Mutating a nanobody against an NlpC/P60 domain-containing protein

The target is an NlpC/P60 domain-containing protein from Pseudomonadota: MSGADRIVAAARGWIGTPYRHQASHPGAGCDCLGLVRGVWREIAGAEPEVAPAYSRDWAEPQGQEALWEAARRHLIARHFHAALRPGEILLFRMREGAVAKHLGILSVAGSAPRFIHAYSGHGVIESQLTRPWSRRIVARFAFPFAFPTTDEEIS

The starting nanobody, numbered sequentially along its chain: QVQLQESGGGLVQAGGSLRLSCAASGRTGDIVAFAWFRQTPGKEREFVAAIRLQYGTTLYADSVKGRLTISRGNAKNTVSLQMNVLKPDDTAVYYCAAFSDGDDDVEQYWGQGTQVTVSS

Backbone model:
Amino acid sequence: MSGADRIVAAARGWIGTPYRHQASHPGAGCDCLGLVRGVWREIAGAEPEVAPAYSRDWAEPQGQEALWEAARRHLIARHFHAALRPGEILLFRMREGAVAKHLGILSVAGSAPRFIHAYSGHGVIESQLTRPWSRRIVARFAFPFAFPTTDEEIS
Amino acid sequence: QVQLQESGGGLVQAGGSLRLSCAASGRTGDIVAFAWFRQTPGKEREFVAAIRLQYGTTLYADSVKGRLTISRGNAKNTVSLQMNVLKPDDTAVYYCAAFSDGDDDVEQYWGQGTQVTVSS
Repeated sequence: MSGADRIVAAARGWIGTPYRHQASHPGAGCDCLGLVRGVWREIAGAEPEVAPAYSRDWAEPQGQEALWEAARRHLIARHFHAALRPGEILLFRMREGAVAKHLGILSVAGSAPRFIHAYSGHGVIESQLTRPWSRRIVARFAFPFAFPTTDEEIS
Repeated sequence: QVQLQESGGGLVQAGGSLRLSCAASGRTGDIVAFAWFRQTPGKEREFVAAIRLQYGTTLYADSVKGRLTISRGNAKNTVSLQMNVLKPDDTAVYYCAAFSDGDDDVEQYWGQGTQVTVSS
């Protein structure tokens, strides 16, 4: 199973988890950051030493891009226009002028791409990456452990 | 465009220490992170540690935390893995990996691996 496949499988195991601000408990509750943290724990064992314990998703009053900055510190930034890759992390700005604070994990690439995210009012779901969603992507990242593990991809 | 060369593997007694090194050559100016993975026969490669060069941020697999330390090496474009309190379960081929910021995307490179054997 490739690194990308393990990430997607872990994220799919969270589908149906209710939305809970600042939570990261599969089946019991999580927010969008909590989903990413949960996948991180399942694959790497432990979260980064300084998990972004910093901001409440709804209360970033100074307009600082705290989540974006944390992602740059802990993840591998991808080029914005690179081909979609399952297991990548998508950072969304949900409206013009807001802080970018919504996250998703790409699950299916290709002609009908899909991503997994914790969405307020819905919990953890897998959504189609439609043009309205894709237009809101402001940054893309890879987990540091998302290296391919198949023999052909390795060599 | 990037070549990785591991060194420092070998045979060591349980409880002992070993230091692995990985040197990058070629188009190294775009490397943004190094990682170590390990593989035992019959299993997939497992993540061990990573370091992001801009921020110095490290990440460790839970199974090695507190015993293994990833750091930049003395020479530019070098990464090291200090391995302490080694256990027979640490026996594996250790692979150096790098993320490099390429023209179209971040690219991934692998070394050929170095054997670490921990005898009881």

All structures and changes in binding described here were computed, and none was checked by experiment.

Round 1. The binder's Thr57 (CDR2) and Asp103 (CDR3) both went to Gly. Thr57 had hydrogen bonded to the backbone of target Arg73 and rested against His74, while Asp103 only grazed His79. The variant was predicted to bind far worse than the starting design and had no reliable bound position. Glycine removes side-chain contacts and loosens loops, so either mutation could have been responsible.

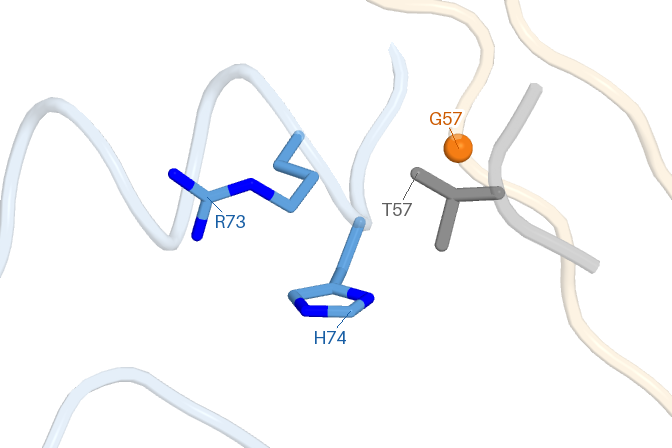
Thr57 to Gly near target Arg73 and His74, with the old side chain in gray, the new one in orange and target residues in blue. In every panel, a dashed line is a polar contact in that particular model; some don't hold up in repeat predictions, and the text doesn't count them.

Round 2. Again from the starting design, CDR3 Asp104, whose backbone hydrogen bonded to target His79, was mutated to Phe. Predicted binding was sharply reduced, and the model could not settle on a complex. A backbone bond does not itself require Asp, so the small, polar side chain may have supported the loop's shape in a way an aromatic ring could not.

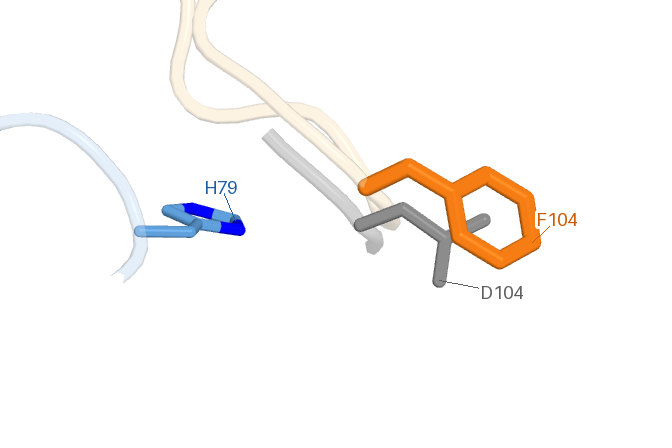
Asp104 to Phe beside target His79.

Round 3. This round combined Ala33 to Leu in CDR1 with Asp104 to Gln. Ala33 had just brushed target Ile76, and Asp104 made the backbone bond to His79. The pair was predicted to weaken binding and was dropped. Leu33 sat against Ile76, but Gln104 only skimmed His79 and Ala82, and binder Asp101 also lost its hydrogen bond to His79. The looser hold on that histidine plausibly outweighed the added hydrophobic contact.

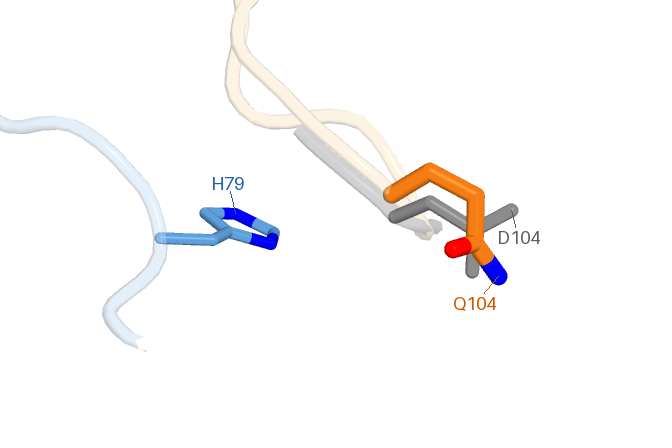
Asp104 to Gln beside target His79.

Round 4. The mutations were Leu59 to Phe in CDR2 and Gln108 to Glu in CDR3. Leu59 had nestled against target Trp40, Pro144 and Phe145, and Gln108 lay on Phe147 and Pro148. By the model, the variant was much less likely to bind, and its placement was uncertain. Phe may have crowded the first patch, or Glu may have put an unwelcome charge on the second.

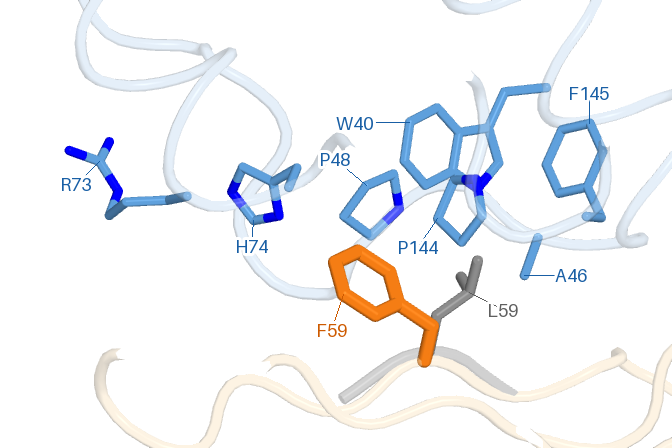
Leu59 to Phe among target residues including Trp40, Pro144 and Phe145.

Round 5. Next came Val32 to Ala in CDR1 with Tyr109 to Val in CDR3. Val32 had marginal contact with target Ile76, and Tyr109 had no lasting contact. The result was a far poorer predicted binder with no dependable docking position. The contacts do not explain this, though either residue might have helped support the binder's own loops.

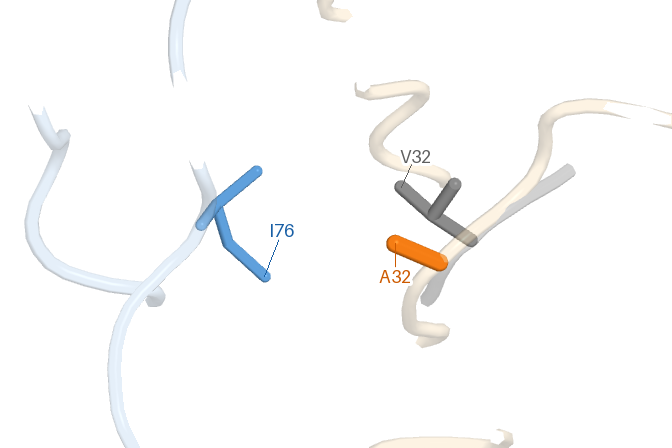
Val32 to Ala near target Ile76.

Round 6. CDR3 Asp105 was mutated to Gly on its own. It had formed salt bridges with target Arg78 and Arg85 and leaned on Ala82. This was predicted to weaken binding greatly, leaving no trustworthy complex. The likely cause was losing the negative charge that paired with those arginines, perhaps compounded by a floppier loop.

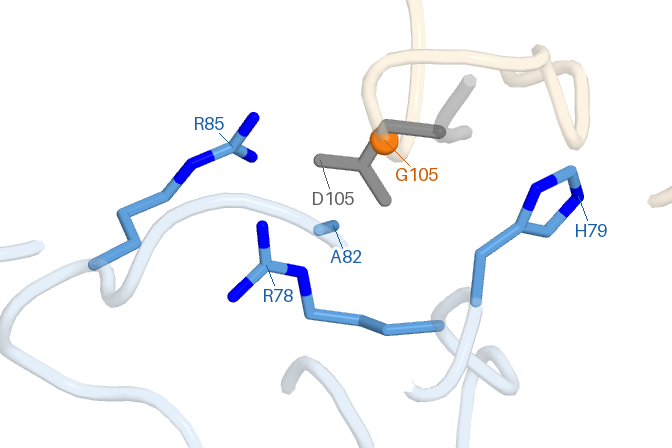
Asp105 to Gly near target Arg78, His79, Ala82 and Arg85.

Round 7. Asp104 to Asn and Asp105 to Ser were made together, at the positions that held target His79 through the backbone and Arg78 and Arg85 through charge. The variant was predicted to bind far worse, again without a clear binding mode, so the starting design remained the best design so far. Both replacements are small and polar but neutral, suggesting that polarity could not substitute for charge in this stretch.

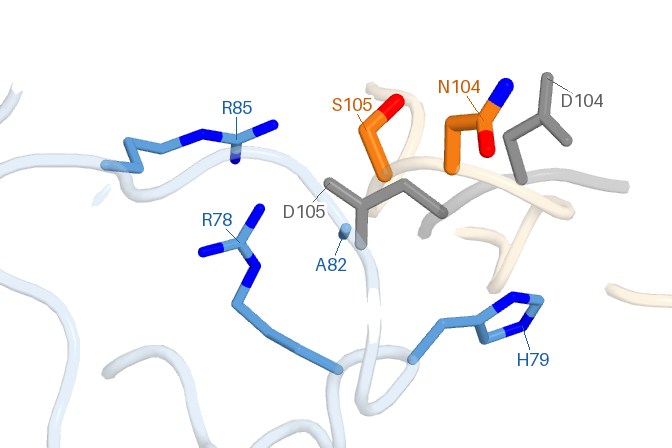
Asp104 to Asn and Asp105 to Ser near target Arg78, His79, Ala82 and Arg85.

Round 8. This round paired Gly29 to Ser in CDR1 with Arg52 to Leu in CDR2. Gly29 had no regular target contact, whereas Arg52 hydrogen bonded to the backbone of target Arg73 and His74 and lay against His74. Predicted binding was improved, and this became the best design so far. Ser29 stayed clear of the target, while Leu52 fitted against His74 and Leu75. A compact hydrophobic group may suit this spot better than a positive charge near the target's arginines, though Ser29 could have contributed indirectly.

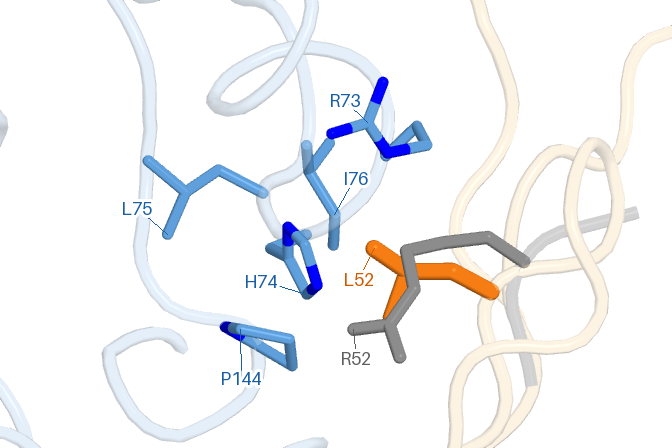
Arg52 to Leu beside target Arg73, His74, Leu75 and Ile76.

Round 9. On that new background, Thr57 went to Arg and CDR3 Gly102 to Ile. Thr57 had bonded to the backbone of target Arg73, and Gly102 had used its own backbone to bond to His79. The model rated the variant much less likely to bind and could not place it reliably. Arg57 would bring bulk and like charge toward Arg73, while Ile102 could have strained the loop.

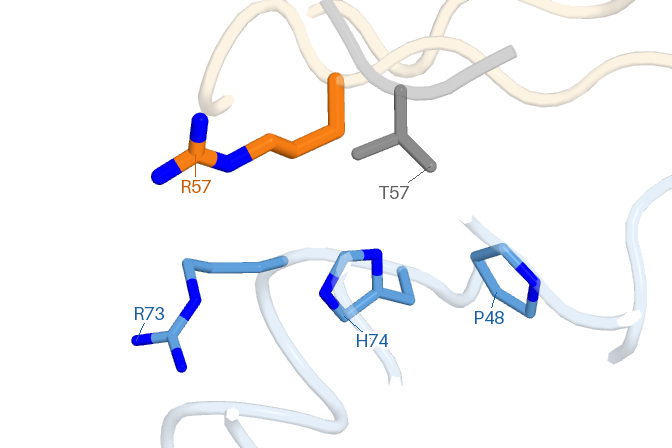
Thr57 to Arg near target Pro48, Arg73 and His74.

Round 10. Gln108 to Leu was the only mutation. In the best design so far, Gln108 touched target Phe147 and hydrogen bonded to Glu153. The change was predicted to strengthen binding and was carried forward. Leu108 kept the Phe147 contact without the hydrogen bond, and binder Phe99 gained contact with Pro144. A nonpolar side chain probably suited this hydrophobic surface better, which also fits the poor showing of the Glu variant in round 4.

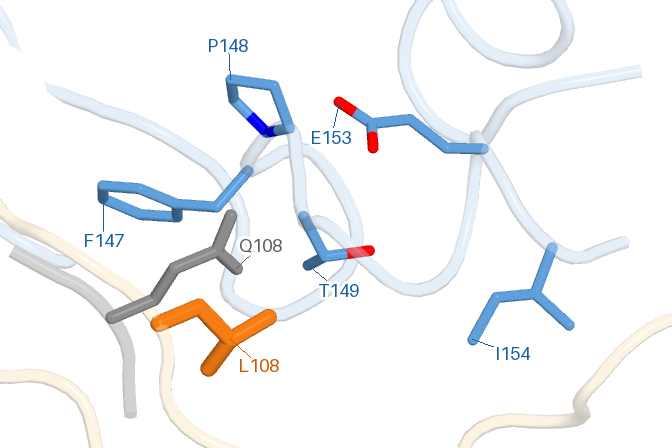
Gln108 to Leu near target Phe147, Pro148 and Glu153.

Round 11. Thr57 to Gln was combined with Asp105 to Tyr. The threonine had bonded to the backbone of target Arg73, and the aspartate had paired with Arg78 and Arg85 beside Ala82. Predicted binding fell steeply, and no convincing complex emerged. Losing the charge at 105 could have been enough, as round 6 suggested, so this said little about Gln57.

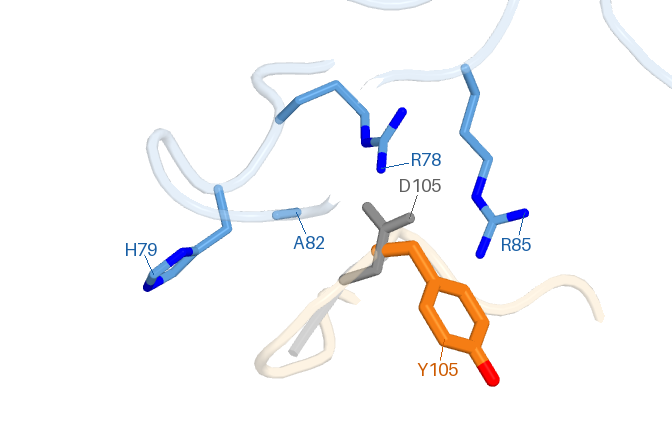
Asp105 to Tyr near target Arg78, His79, Ala82 and Arg85.

Round 12. Within CDR3, Asp101 went to Leu and Asp105 to Glu. Asp101 had rested on and hydrogen bonded to target His79, and Asp105 held the salt bridges to Arg78 and Arg85. This was a much poorer predicted binder and was discarded. Leu101 lay against Arg78 and His79 without the hydrogen bond, and binder Asp103 lost a backbone bond to His79. Glu105 kept the charge yet only grazed Arg78, Ala82 and Arg85. Side-chain length may therefore matter too, although Leu101 could have disturbed the loop.

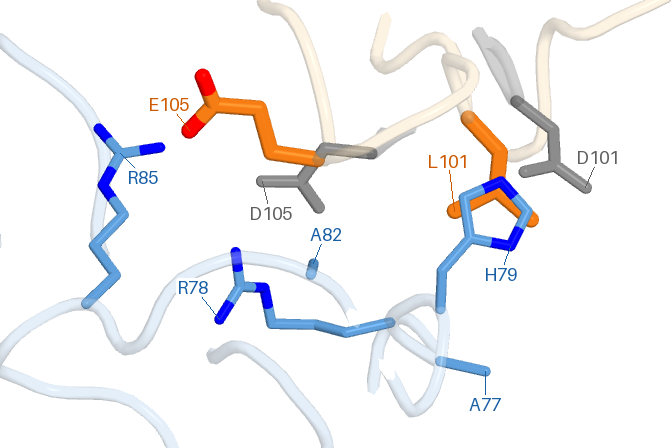
Asp101 to Leu and Asp105 to Glu near target Arg78, His79, Ala82 and Arg85.

Round 13. CDR2 Gln54, which had no consistent target contact, was mutated to Glu. Predicted binding was essentially unchanged, so the round 10 design stayed. Glu54 made only slight contact with target Arg72, apparently too little for the opposite charges to form a useful pair.

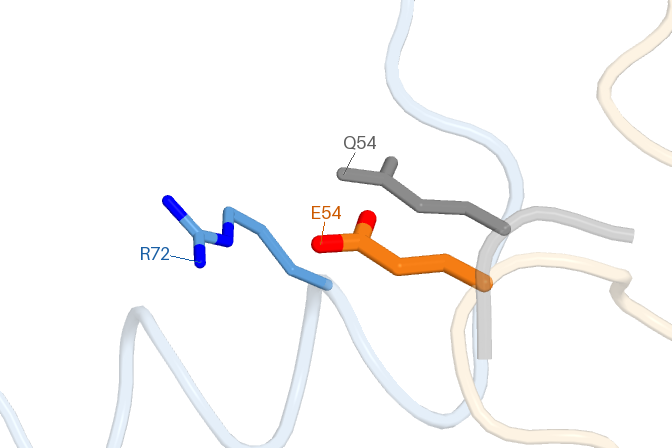
Gln54 to Glu near target Arg72.

Round 14. Val32 to Ile changed a CDR1 residue that had no persistent target contact in the best design so far. The variant was predicted to bind about as well and was not adopted. Ile32 just reached target Ile76, so the extra carbon seemed to add little buried surface.

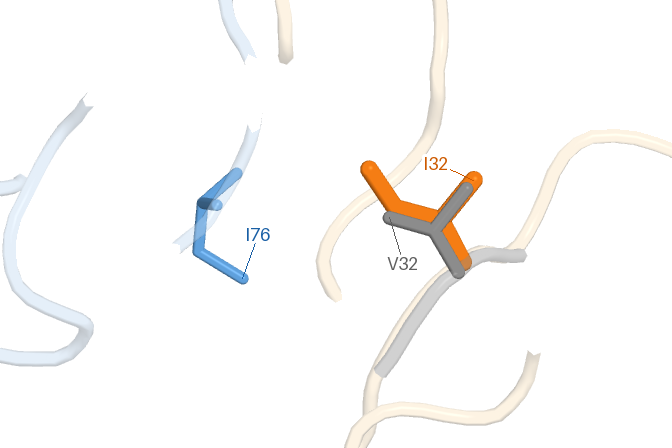
Val32 to Ile near target Ile76.

Round 15. Leu52, by then lying against target His74, Leu75 and Ile76, was mutated to Ala. The variant was predicted to bind far worse and was rejected. Ala52 made no lasting contact and the binder shifted, with its Phe99 leaving Ile76 and its Asp101 losing the bond to His79. This suggested that leucine's hydrophobic bulk helped seat the whole interface, and that simply removing the original arginine was not enough.

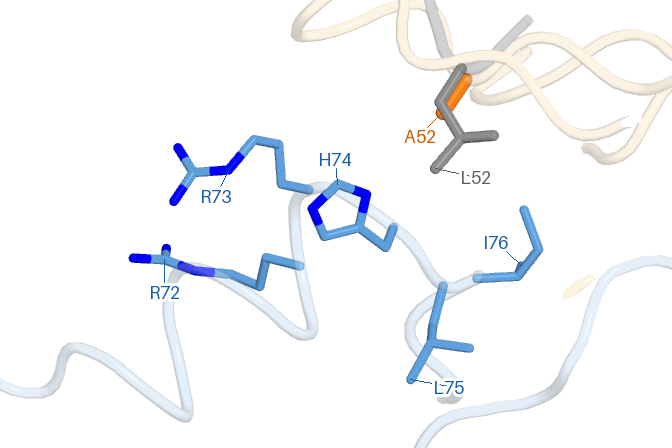
Leu52 to Ala beside target His74, Leu75 and Ile76.

Round 16. The mutations were Tyr55 to Val in CDR2 and Phe99 to Glu in CDR3. Tyr55 had leaned on target Arg73, and Phe99 sat among Ile76, Pro144 and Phe147. Together they were predicted to weaken binding severely. Val55 scarcely reached Arg72, and the binder moved, with Glu99 touching Phe145 and hydrogen bonding to its backbone. A charge probably suited the hydrophobic site of Phe99 poorly, but losing the Tyr55 ring may also have mattered.

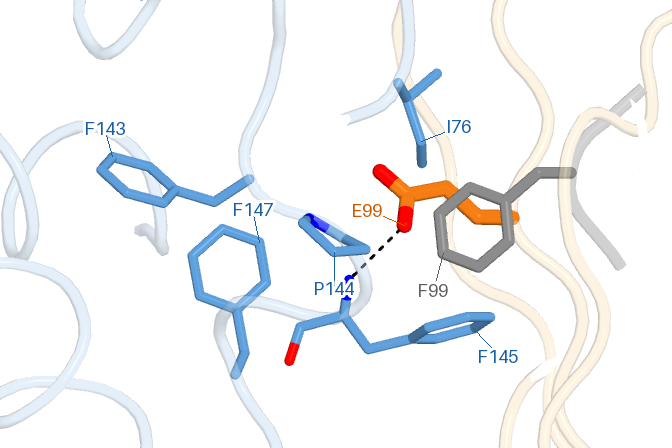
Phe99 to Glu near target Ile76, Pro144, Phe145 and Phe147.

Round 17. Thr57 to Ser accompanied Phe99 to Met. Thr57 had bonded to the backbone of target Arg73, and Phe99 contacted Ile76, Pro144 and Phe147. Predicted binding was reduced, leaving the round 10 design in place. Ser57 preserved the hydrogen bond, and Met99 retained Ile76 and Phe147 but not Pro144. Binder Val106 also lost Phe147, though some contacts appeared elsewhere. A flexible chain may have filled the site less well than a ring, but a cost from Ser57 could not be excluded.

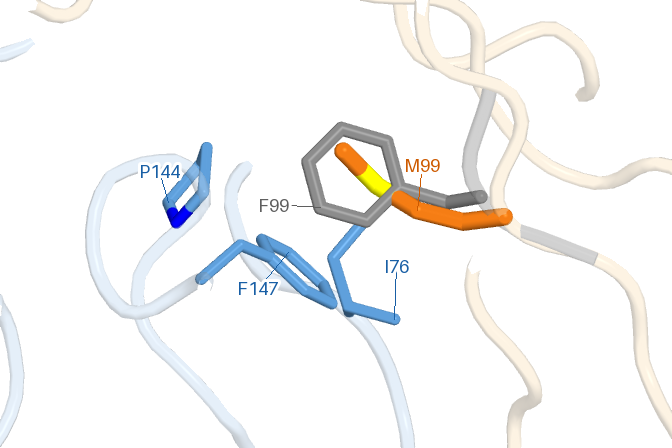
Phe99 to Met near target Ile76, Pro144 and Phe147.

Round 18. Asp30 to Gly in CDR1 was paired with Phe99 to Tyr. Asp30 had no sustained target contact, while Phe99 lay against target Ile76, Pro144 and Phe147. The variant was a better predicted binder and was kept. Gly30 remained out of contact, and Tyr99 preserved the ring's contacts while adding a hydrogen bond to the backbone of Pro144. Around target His79, binder Asp105 gained hydrogen bonds as Gly102 and Asp103 lost theirs. Adding a hydroxyl while keeping the ring plausibly helped, although neither mutation was tested alone.

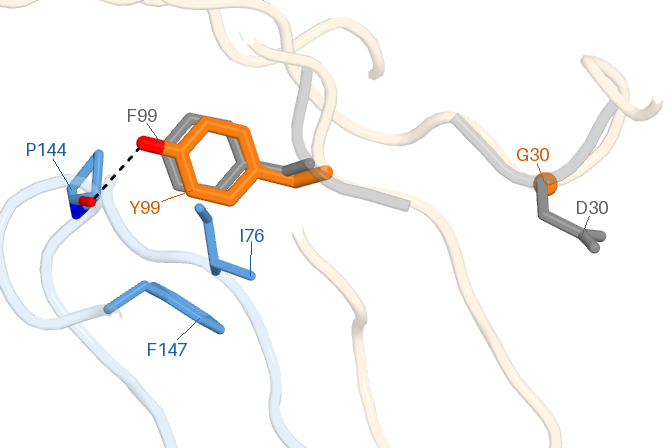
Asp30 to Gly and Phe99 to Tyr, with target Ile76, Pro144 and Phe147.

The round 18 design was the best overall, carrying Gly29 to Ser, Asp30 to Gly, Arg52 to Leu, Phe99 to Tyr and Gln108 to Leu. It was predicted to bind far better than the starting design, with a confidently modelled interface.

Its sequence: QVQLQESGGGLVQAGGSLRLSCAASGRTSGIVAFAWFRQTPGKEREFVAAILLQYGTTLYADSVKGRLTISRGNAKNTVSLQMNVLKPDDTAVYYCAAYSDGDDDVELYWGQGTQVTVSS

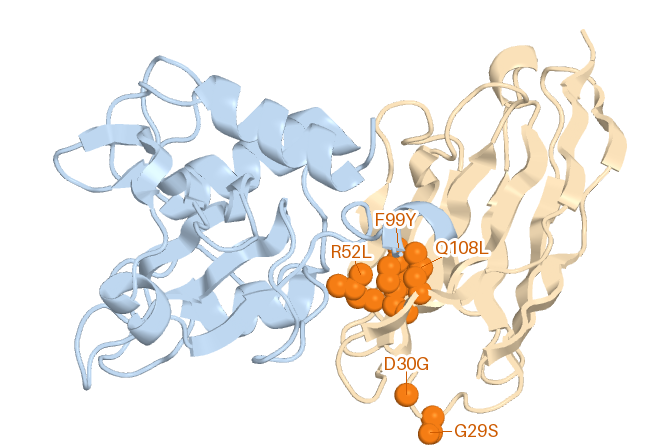
The whole final complex, with the target in pale blue, the binder in pale orange and side chains that differ from the start as orange spheres.

For this target, the predictions favor hydrophobic side chains along His74 to Ile76 and Pro144 to Phe147. On the binder, that means Leu at 52 and an aromatic ring at 99, with Tyr able to bond to the target backbone as well. Leu was also preferred at 108, although it was not among the final design's contacts. Binder Leu59 against target Trp40 and Pro144, Tyr55 against Arg72 and Arg73, and Thr57 bonded to the Arg73 backbone look worth keeping, but they were only changed alongside other residues.

Around target Arg78 and His79, the predictions favor short acidic side chains in CDR3. Binder Asp105 supplied the salt bridge to Arg78, Asp101 and the Asp104 backbone bonded to His79, and every variant that replaced one of these was predicted to bind worse. The predictions argue against neutralizing or enlarging those aspartates, shrinking Leu52 to Ala and, more tentatively, putting a charge at 99 or 108.